# Variants of a minibinder against a rat cubilin CUB domain

The target was a CUB domain of cubilin from Rattus norvegicus.

Target sequence: CGGNYTDTDGELLLPPLSGPFSHSRQCVYLITQAQGEQIVINFTHVELESQMGCSHTYIEVGDHDSLLRKICGNETLFPIRSVSNKVWIRLRIDALVQKASFRADYQVA

Starting binder sequence: SLSDIDAARDLLEELKALVAQAEAEAEPDDEPIGFDEEDVEELEEEVENANDENAEEVDRKVIFAYFYVNLKLIEREQRRAARAAQ

Predicted complex (target, then binder):
């Protein structure tokens, strides 16, 4: 899971997972575009279900120095627009997660 | 919260491995990464000394360092590819 993405548009996918695992897990997705570009990220599917809750299983979307969004549970989602040309997405999954999956499309704005 | 320290600790372990690999794979023509094992040790001390009051700040430092190193490695690969194409 995780990776470095430099295409002008693409898909981020976490296939469905469930615990128990021996350890919590983190995946980091990096999206980098040409200087001056902005990135729009559209989460089309998010399922994050854990009895430990949002402090231990979540998605964070950041733009270099700022946290843009924290996502947990099965939220209704809307597009996220970056300020800069570089975005990081952190997925954290606790060892006892019941459901974890997501799909997101990104594109240069 | 205390879960932020756990998140920071987990990502720090990945960062340590990434920095070690980056140094081991370094070639004479590569630009320096600008974040080495001494920087990792300093960050590790911050994580070890973190408390509930600064947990979020410490976690942010770790994710930013991880982001920075990965960006530098992407640049390294791009420069290597450009040299190979000449």

Nothing was measured experimentally; all structures and effects on binding were computed predictions.

## L11R and N70M

Binder Leu11, in helix 1, grazed target Gln26, Val28 and Arg90, while Asn70, in helix 3, rested on target Leu30. With L11R and N70M, predicted engagement was severely impaired. No reliable pose emerged, and the starting design remained the parent. Arginine may have been repelled by target Arg90, although neither mutation was tested alone.

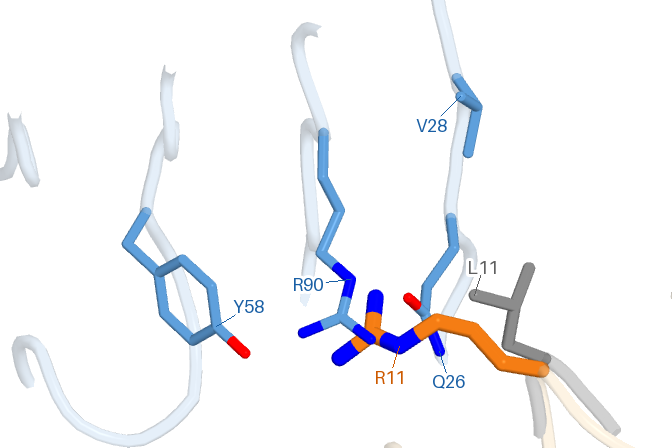
L11R overlaid on the parent's pose, with the old side chain gray, the new one orange, and target Gln26, Val28, Tyr58 and Arg90 blue. Only one of the repeated predictions is pictured each time, with dashes for its possible hydrogen bonds; the text counts only contacts that most of the models share.

## I63V and F67A

In helix 3, binder Ile63 contacted target Trp88, and Phe67 lay against target Leu30, His64, Lys86 and Trp88. I63V with F67A left the modelled hold about the same, and the parent was kept. Both smaller residues touched only target Trp88, suggesting that the phenyl ring's other contacts added little.

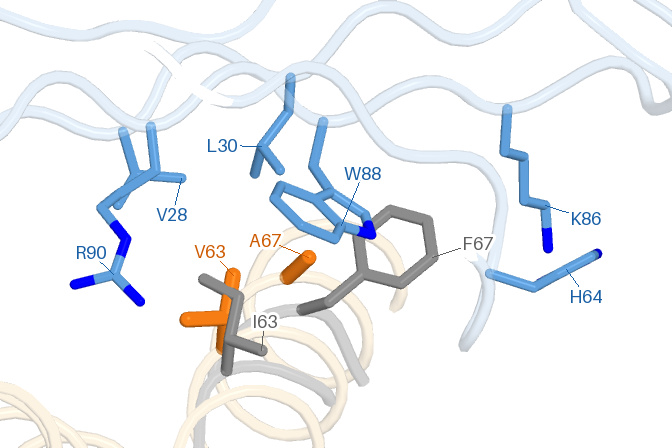
F67A and I63V with target Val28, Leu30, His64, Lys86, Trp88 and Arg90.

## L11Q and L71V

Binder Leu11 made only glancing contacts, and Leu71 in helix 3 leaned on target Lys86. Predicted binding improved after L11Q and L71V, and this variant became the parent. Val71 kept the lysine contact, while binder Gln11 and Glu14 hydrogen-bonded to target Gln26. Binder Ser3, Ala7 and Asp10 lost hydrogen bonds in exchange, so the source of the gain was unclear.

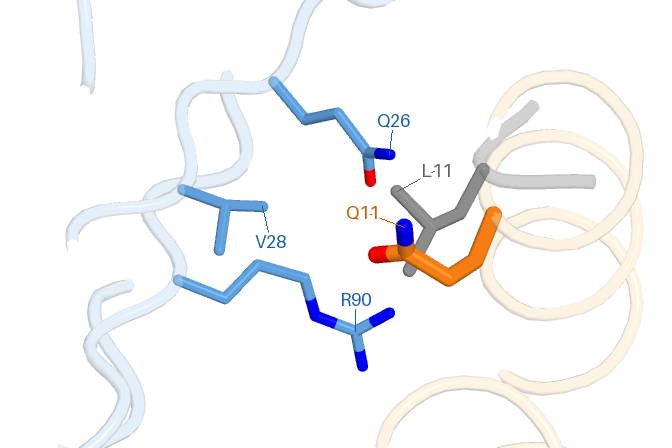
L11Q with target Gln26, Val28 and Arg90.

## N51T and F67E

Binder Asn51, in a loop, had no lasting target contact, whereas Phe67 covered target Leu30, His64, Lys86, Val87 and Trp88. When the binder took on N51T and F67E, its expected engagement was greatly weakened. No dependable complex was found, plausibly because a carboxylate is costly to bury against leucine and tryptophan.

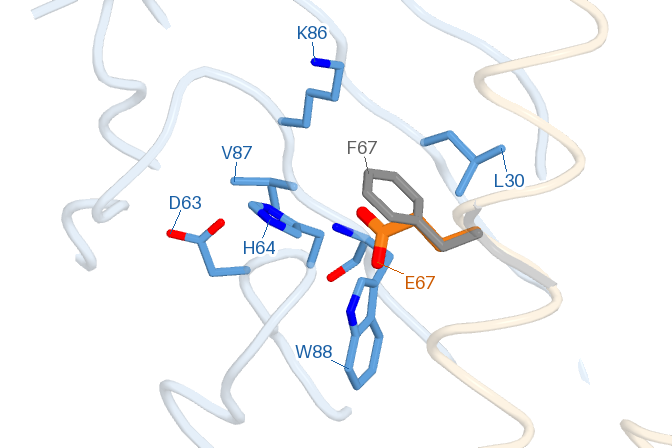
F67E overlaid on the parent's pose, with target Leu30, Asp63, His64, Lys86, Val87 and Trp88.

## Y66F and I74Y

Along helix 3, binder Tyr66 touched target Val28, and Ile74 met target Asn4. Y66F with I74Y made the predicted hold far looser. The binder could not be placed with confidence, leaving open whether the lost hydroxyl at position 66 or the added bulk at 74 was responsible.

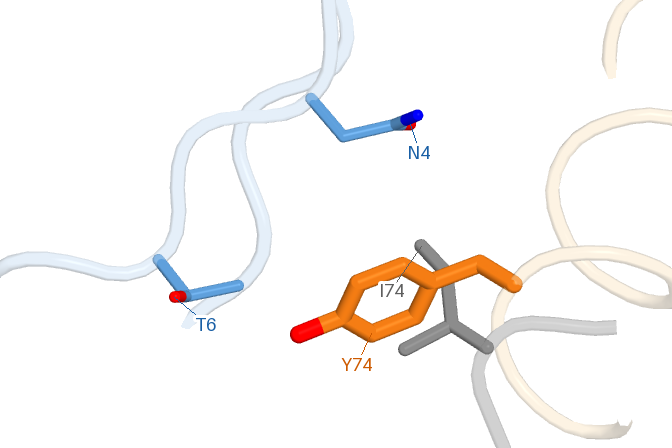
I74Y with target Asn4 and Thr6.

## D59G and N70Y

Binder Asp59, in helix 3, formed a salt bridge with target Arg90 near the like-charged target Glu60, and Asn70 contacted target Leu30. Computed binding deteriorated sharply after D59G and N70Y, with no well-defined pose. Glycine removes the charge and tends to destabilize helices, while tyrosine may have crowded the interface; either could have contributed.

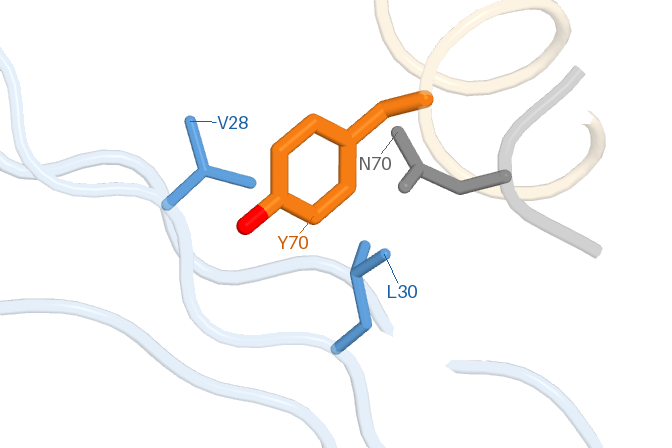
N70Y with target Val28 and Leu30.

## F64M and F67Y

Binder Phe64 lay against target Asp65, Ser66 and Trp88, and Phe67 against target Leu30, His64, Lys86, Val87 and Trp88. With F64M and F67Y, predicted engagement was enhanced, and both mutations were carried forward.

Met64 contacted target His64. Tyr67 kept the old ring's other partners and added hydrogen bonds to target Thr32 and the backbone of target Ile31 and Val87, although binder Val71 lost its contact with target Lys86. Tyrosine probably suited this strand surface because its ring covered nonpolar side chains while its hydroxyl reached polar groups beside them. Its contribution was not separated from that of Met64.

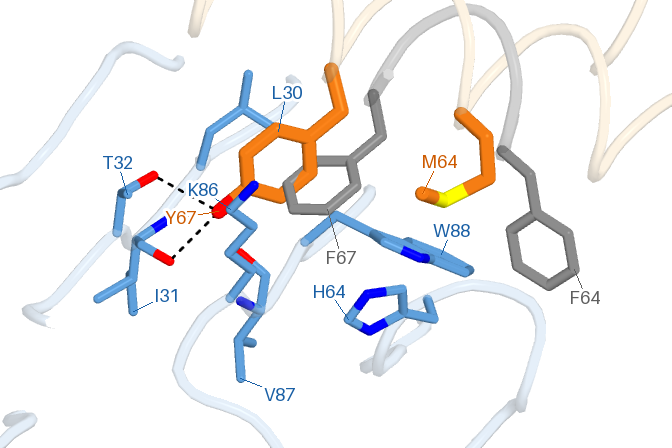
F67Y and F64M with target Leu30, Ile31, Thr32, His64, Lys86, Val87 and Trp88.

## N51T and Y67E

Binder Asn51 still lacked a steady partner, while Tyr67 both packed against and hydrogen-bonded to the target strands. N51T with Y67E gave a much looser modelled hold and no credible pose. Glutamate can accept hydrogen bonds, but presumably could not replace the ring over target Leu30 and Trp88. An effect of the loop mutation was not excluded.

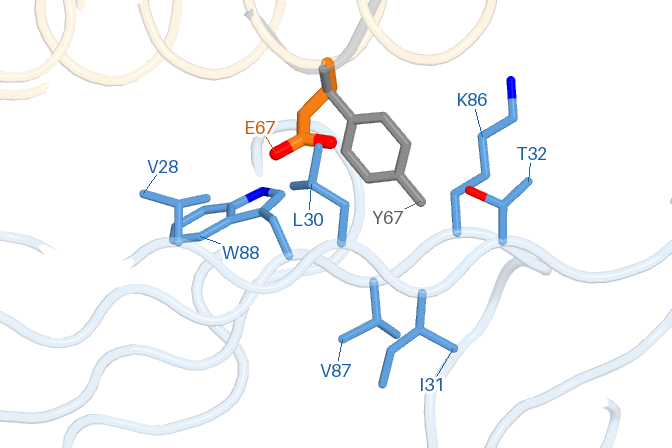
Y67E overlaid on the parent's pose, with target Val28, Leu30, Ile31, Thr32, Lys86, Val87 and Trp88.

## Q11L

Binder Gln11 hydrogen-bonded to target Gln26. After Q11L restored the starting residue, predicted binding improved, and the variant became the parent. Leu11 only brushed target Gln26, Val28 and Arg90, and binder Glu14 also lost its bond to Gln26, so the contacts did not explain the gain. The earlier benefit of L11Q with L71V may have come from valine, or depended on the surrounding sequence.

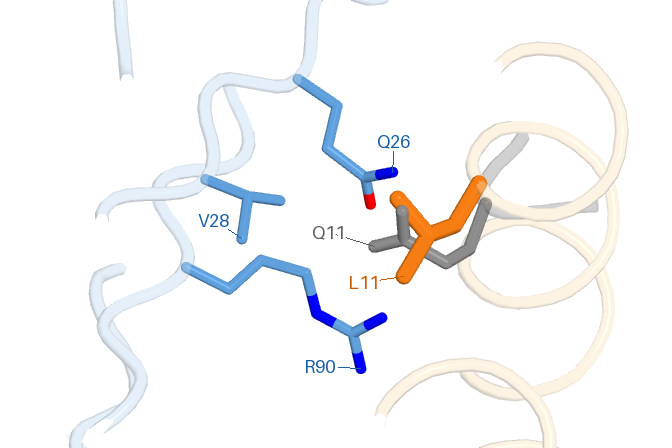
Q11L with target Gln26, Val28 and Arg90.

## D6Q

Binder Asp6, in helix 1, scarcely reached target Arg92. With D6Q, expected engagement was preserved, and the parent was retained. Gln6 was similarly marginal, suggesting that the charge at this position mattered little.

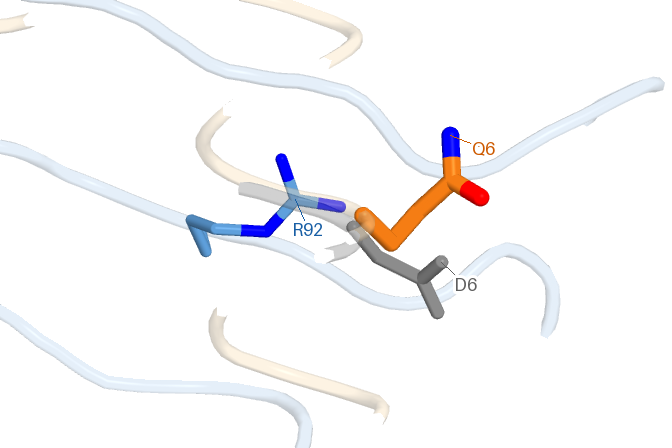
D6Q with target Arg92.

## D6E and Y66L

Binder Asp6 sat at the fringe of target Arg92, and Tyr66 now spanned target Val28 and Leu30. D6E with Y66L loosened the predicted hold greatly. Glu6 gained a salt bridge to target Arg92 and binder Ser3 gained hydrogen bonds, but Leu66 reached only target Val28, and binder Tyr67 lost contact with target Val87. Poorer helix 3 packing may have outweighed the new polar contacts.

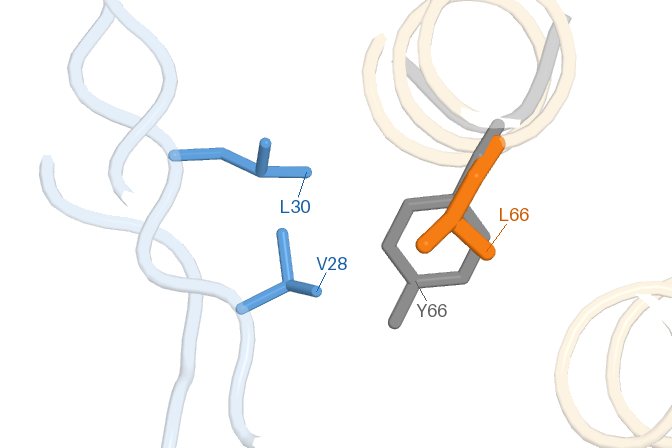
Y66L with target Val28 and Leu30.

## R60E and Y67T

Binder Arg60, in helix 3, lay on target Asp65 and Trp88 and hydrogen-bonded to the Asp65 backbone, while Tyr67 bonded to target Ile31, Thr32 and Val87. Modelled binding deteriorated severely after R60E and Y67T, and no reliable arrangement was obtained. Glutamate may have been repelled by target Asp65, and threonine was probably too short to place its hydroxyl where tyrosine had.

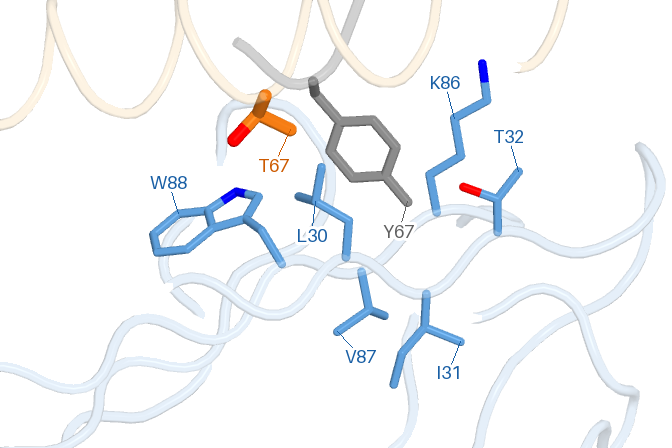
Y67T with target Leu30, Ile31, Thr32, Lys86, Val87 and Trp88.

## I63L and Y67F

Binder Ile63 rested on target Trp88 and Arg90, a helical turn from the hydrogen-bonded Tyr67. When the binder took on I63L and Y67F, predicted engagement was heavily impaired. Leu63 kept the same partners. Phe67 still covered target Leu30, Lys86 and Trp88 but made no hydrogen bonds, and binder Arg60 traded target Asp65 for a salt bridge with target Glu60. This supported a role for the tyrosine hydroxyl, though the altered branching at position 63 could also have mattered.

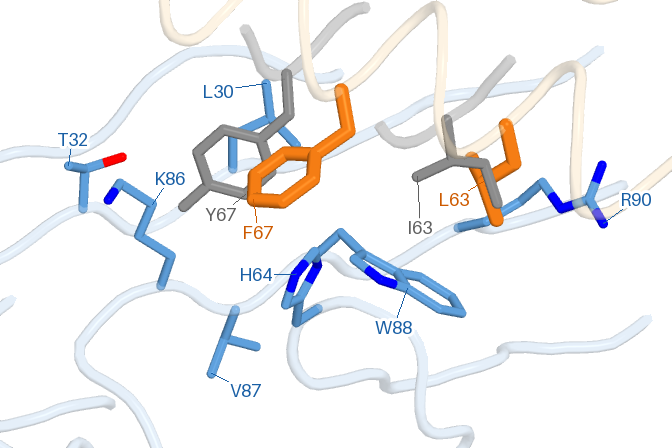
Y67F and I63L with target Leu30, Thr32, His64, Lys86, Val87, Trp88 and Arg90.

## A7I

Binder Ala7, in helix 1, sat against target Arg92. A7I alone made the computed hold far looser. Ile7 kept that contact and its backbone bonded to target Gln26, but binder Asp10 lost a salt bridge with target Arg92, and binder Arg60 lost its hydrogen bond to target Asp65. The larger, branched side chain probably disturbed how the helices were seated.

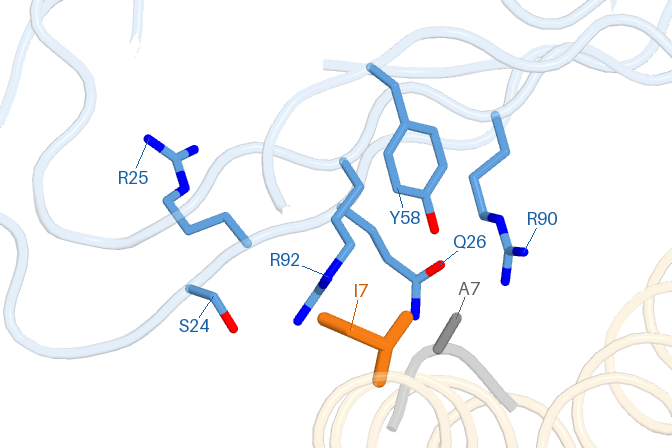
A7I with target Ser24, Arg25, Gln26, Tyr58, Arg90 and Arg92.

## A7L and Y66V

Binder Ala7 touched target Arg92, and Tyr66 covered target Val28 and Leu30. Predicted binding fell steeply after A7L and Y66V, leaving no trustworthy pose. The result was consistent with limited room at position 7, a need for reach at position 66, or both.

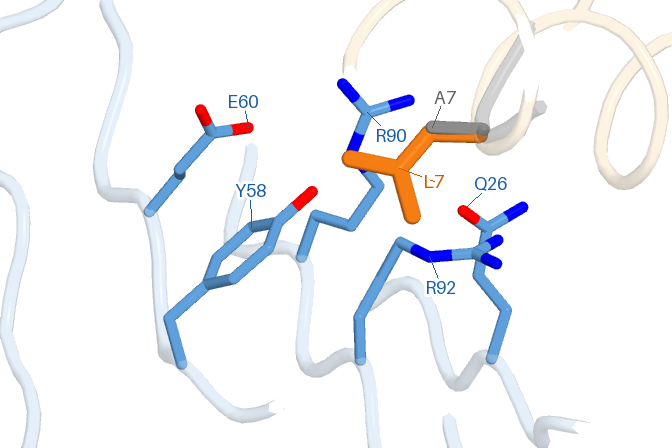
A7L overlaid on the parent's pose, with target Gln26, Tyr58, Glu60, Arg90 and Arg92.

## Y67L and I74Y

Binder Tyr67 bridged the target strands bearing Leu30 and Trp88, and Ile74 contacted target Asn4. With Y67L and I74Y, expected engagement was impaired. Leu67 retained only target Leu30 and Lys86, Tyr74 touched target Thr6 instead of Asn4, and binder Val71 regained target Lys86. The new contacts apparently did not compensate for the ring and hydrogen bonds lost at position 67.

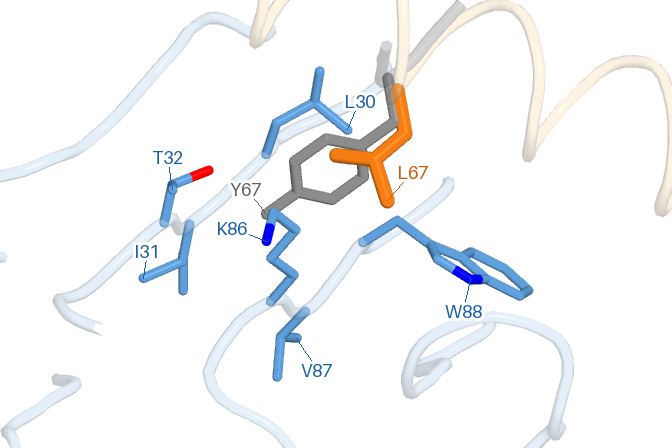
Y67L with target Leu30, Ile31, Thr32, Lys86, Val87 and Trp88.

## R60D and Y66G

Binder Arg60 engaged target Asp65 and Trp88 despite the nearby positive charge of target Arg90, and Tyr66 lay over target Val28 and Leu30. R60D with Y66G left the predicted hold much looser and the pose unresolved. Any relief of repulsion from Arg90 was probably outweighed by placing an acid near Asp65, by replacing a ring with flexible glycine, or by both.

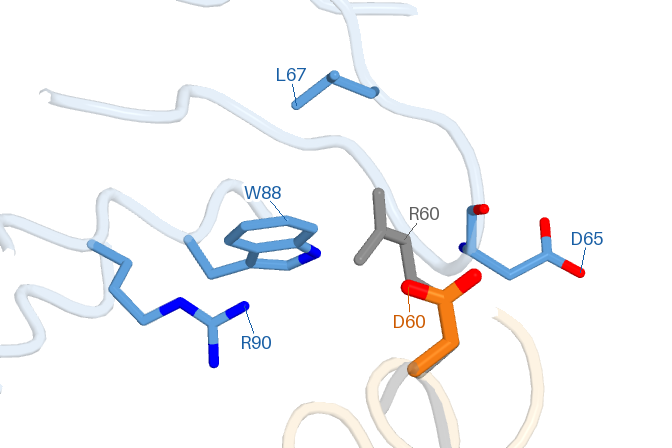
R60D overlaid on the parent's pose, with target Asp65, Leu67, Trp88 and Arg90.

## L11H and N70L

Binder Leu11 skimmed target Gln26, Val28 and Arg90, while Asn70 contacted target Leu30 and now hydrogen-bonded to target Asn4. Computed binding deteriorated greatly after L11H and N70L, with no convincing complex. Leucine cannot reproduce the amide's hydrogen bond, which may have contributed. Every replacement of Asn70 had fared badly, though always alongside another mutation.

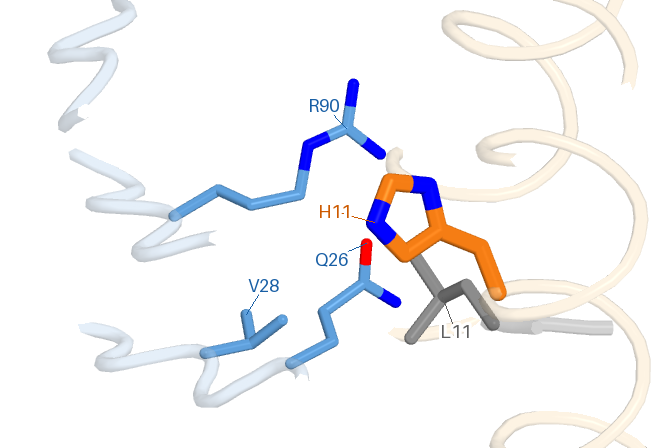
L11H overlaid on the parent's pose, with target Gln26, Val28 and Arg90.

## S3N and D10Y

In helix 1, binder Ser3 lightly touched target Ser55, and Asp10 paired with target Arg92. With S3N and D10Y, predicted engagement was weakened. Asn3 hydrogen-bonded to target His56, Arg92 and the Ser55 backbone, while Tyr10 lay on target Arg25 and Gln26. These additions may have been worth less than the lost salt bridge.

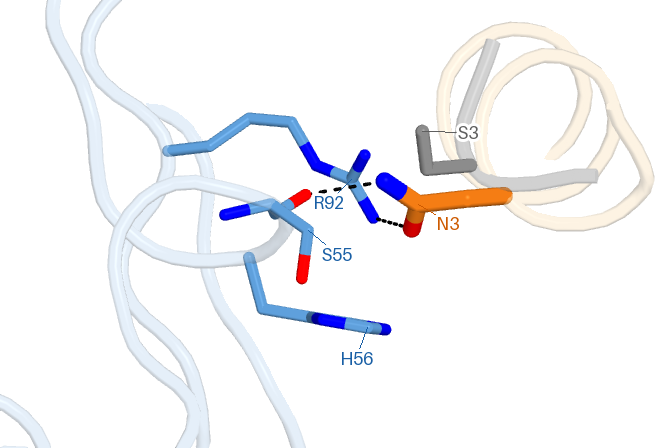
S3N with target Ser55, His56 and Arg92.

## The design carrying F64M, F67Y and L71V

The best design overall was the parent obtained after Q11L. It differed from the start by F64M, F67Y and L71V, was predicted to bind far better, and had a confidently modelled interface.

Final binder sequence: SLSDIDAARDLLEELKALVAQAEAEAEPDDEPIGFDEEDVEELEEEVENANDENAEEVDRKVIMAYYYVNVKLIEREQRRAARAAQ

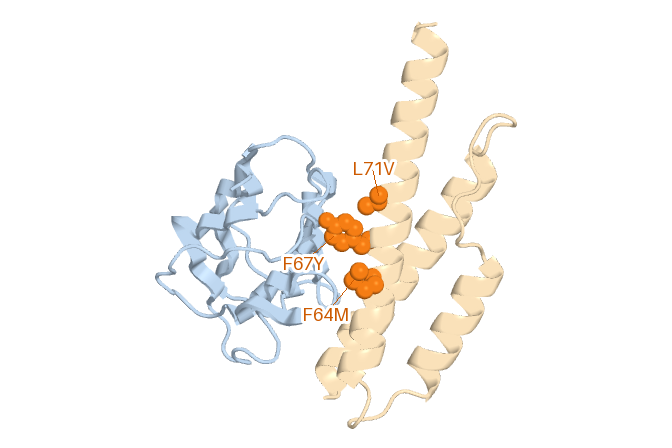
The final complex, with the target pale blue, the binder pale orange, and the side chains changed by F64M, F67Y and L71V as orange spheres.

## What the predictions favored

The predictions favored a binder whose helix 3 covered target Val28, Leu30 and Trp88 and made polar contacts around that patch. Tyrosine was preferred at binder position 67, where it combined ring packing with hydrogen bonds to target Ile31, Thr32 and Val87. Binder Ile63, Met64, Tyr66 and Ile74 supplied further nonpolar packing. Around them, an acid at 59 paired with target Arg90, arginine at 60 reached target Asp65, and an amide at 70 bonded to target Asn4. On helix 1, the favored residues were a small alanine at 7 and an acid at 10, both facing target Arg92, and leucine rather than glutamine at 11.

The clearest feature to avoid was bulk at binder position 7. Paired mutations also argued, less directly, against acids at 60 or 67 and against replacing Tyr66, Tyr67 or Asn70. Extra polar contacts from helix 1 did not reliably improve predicted binding.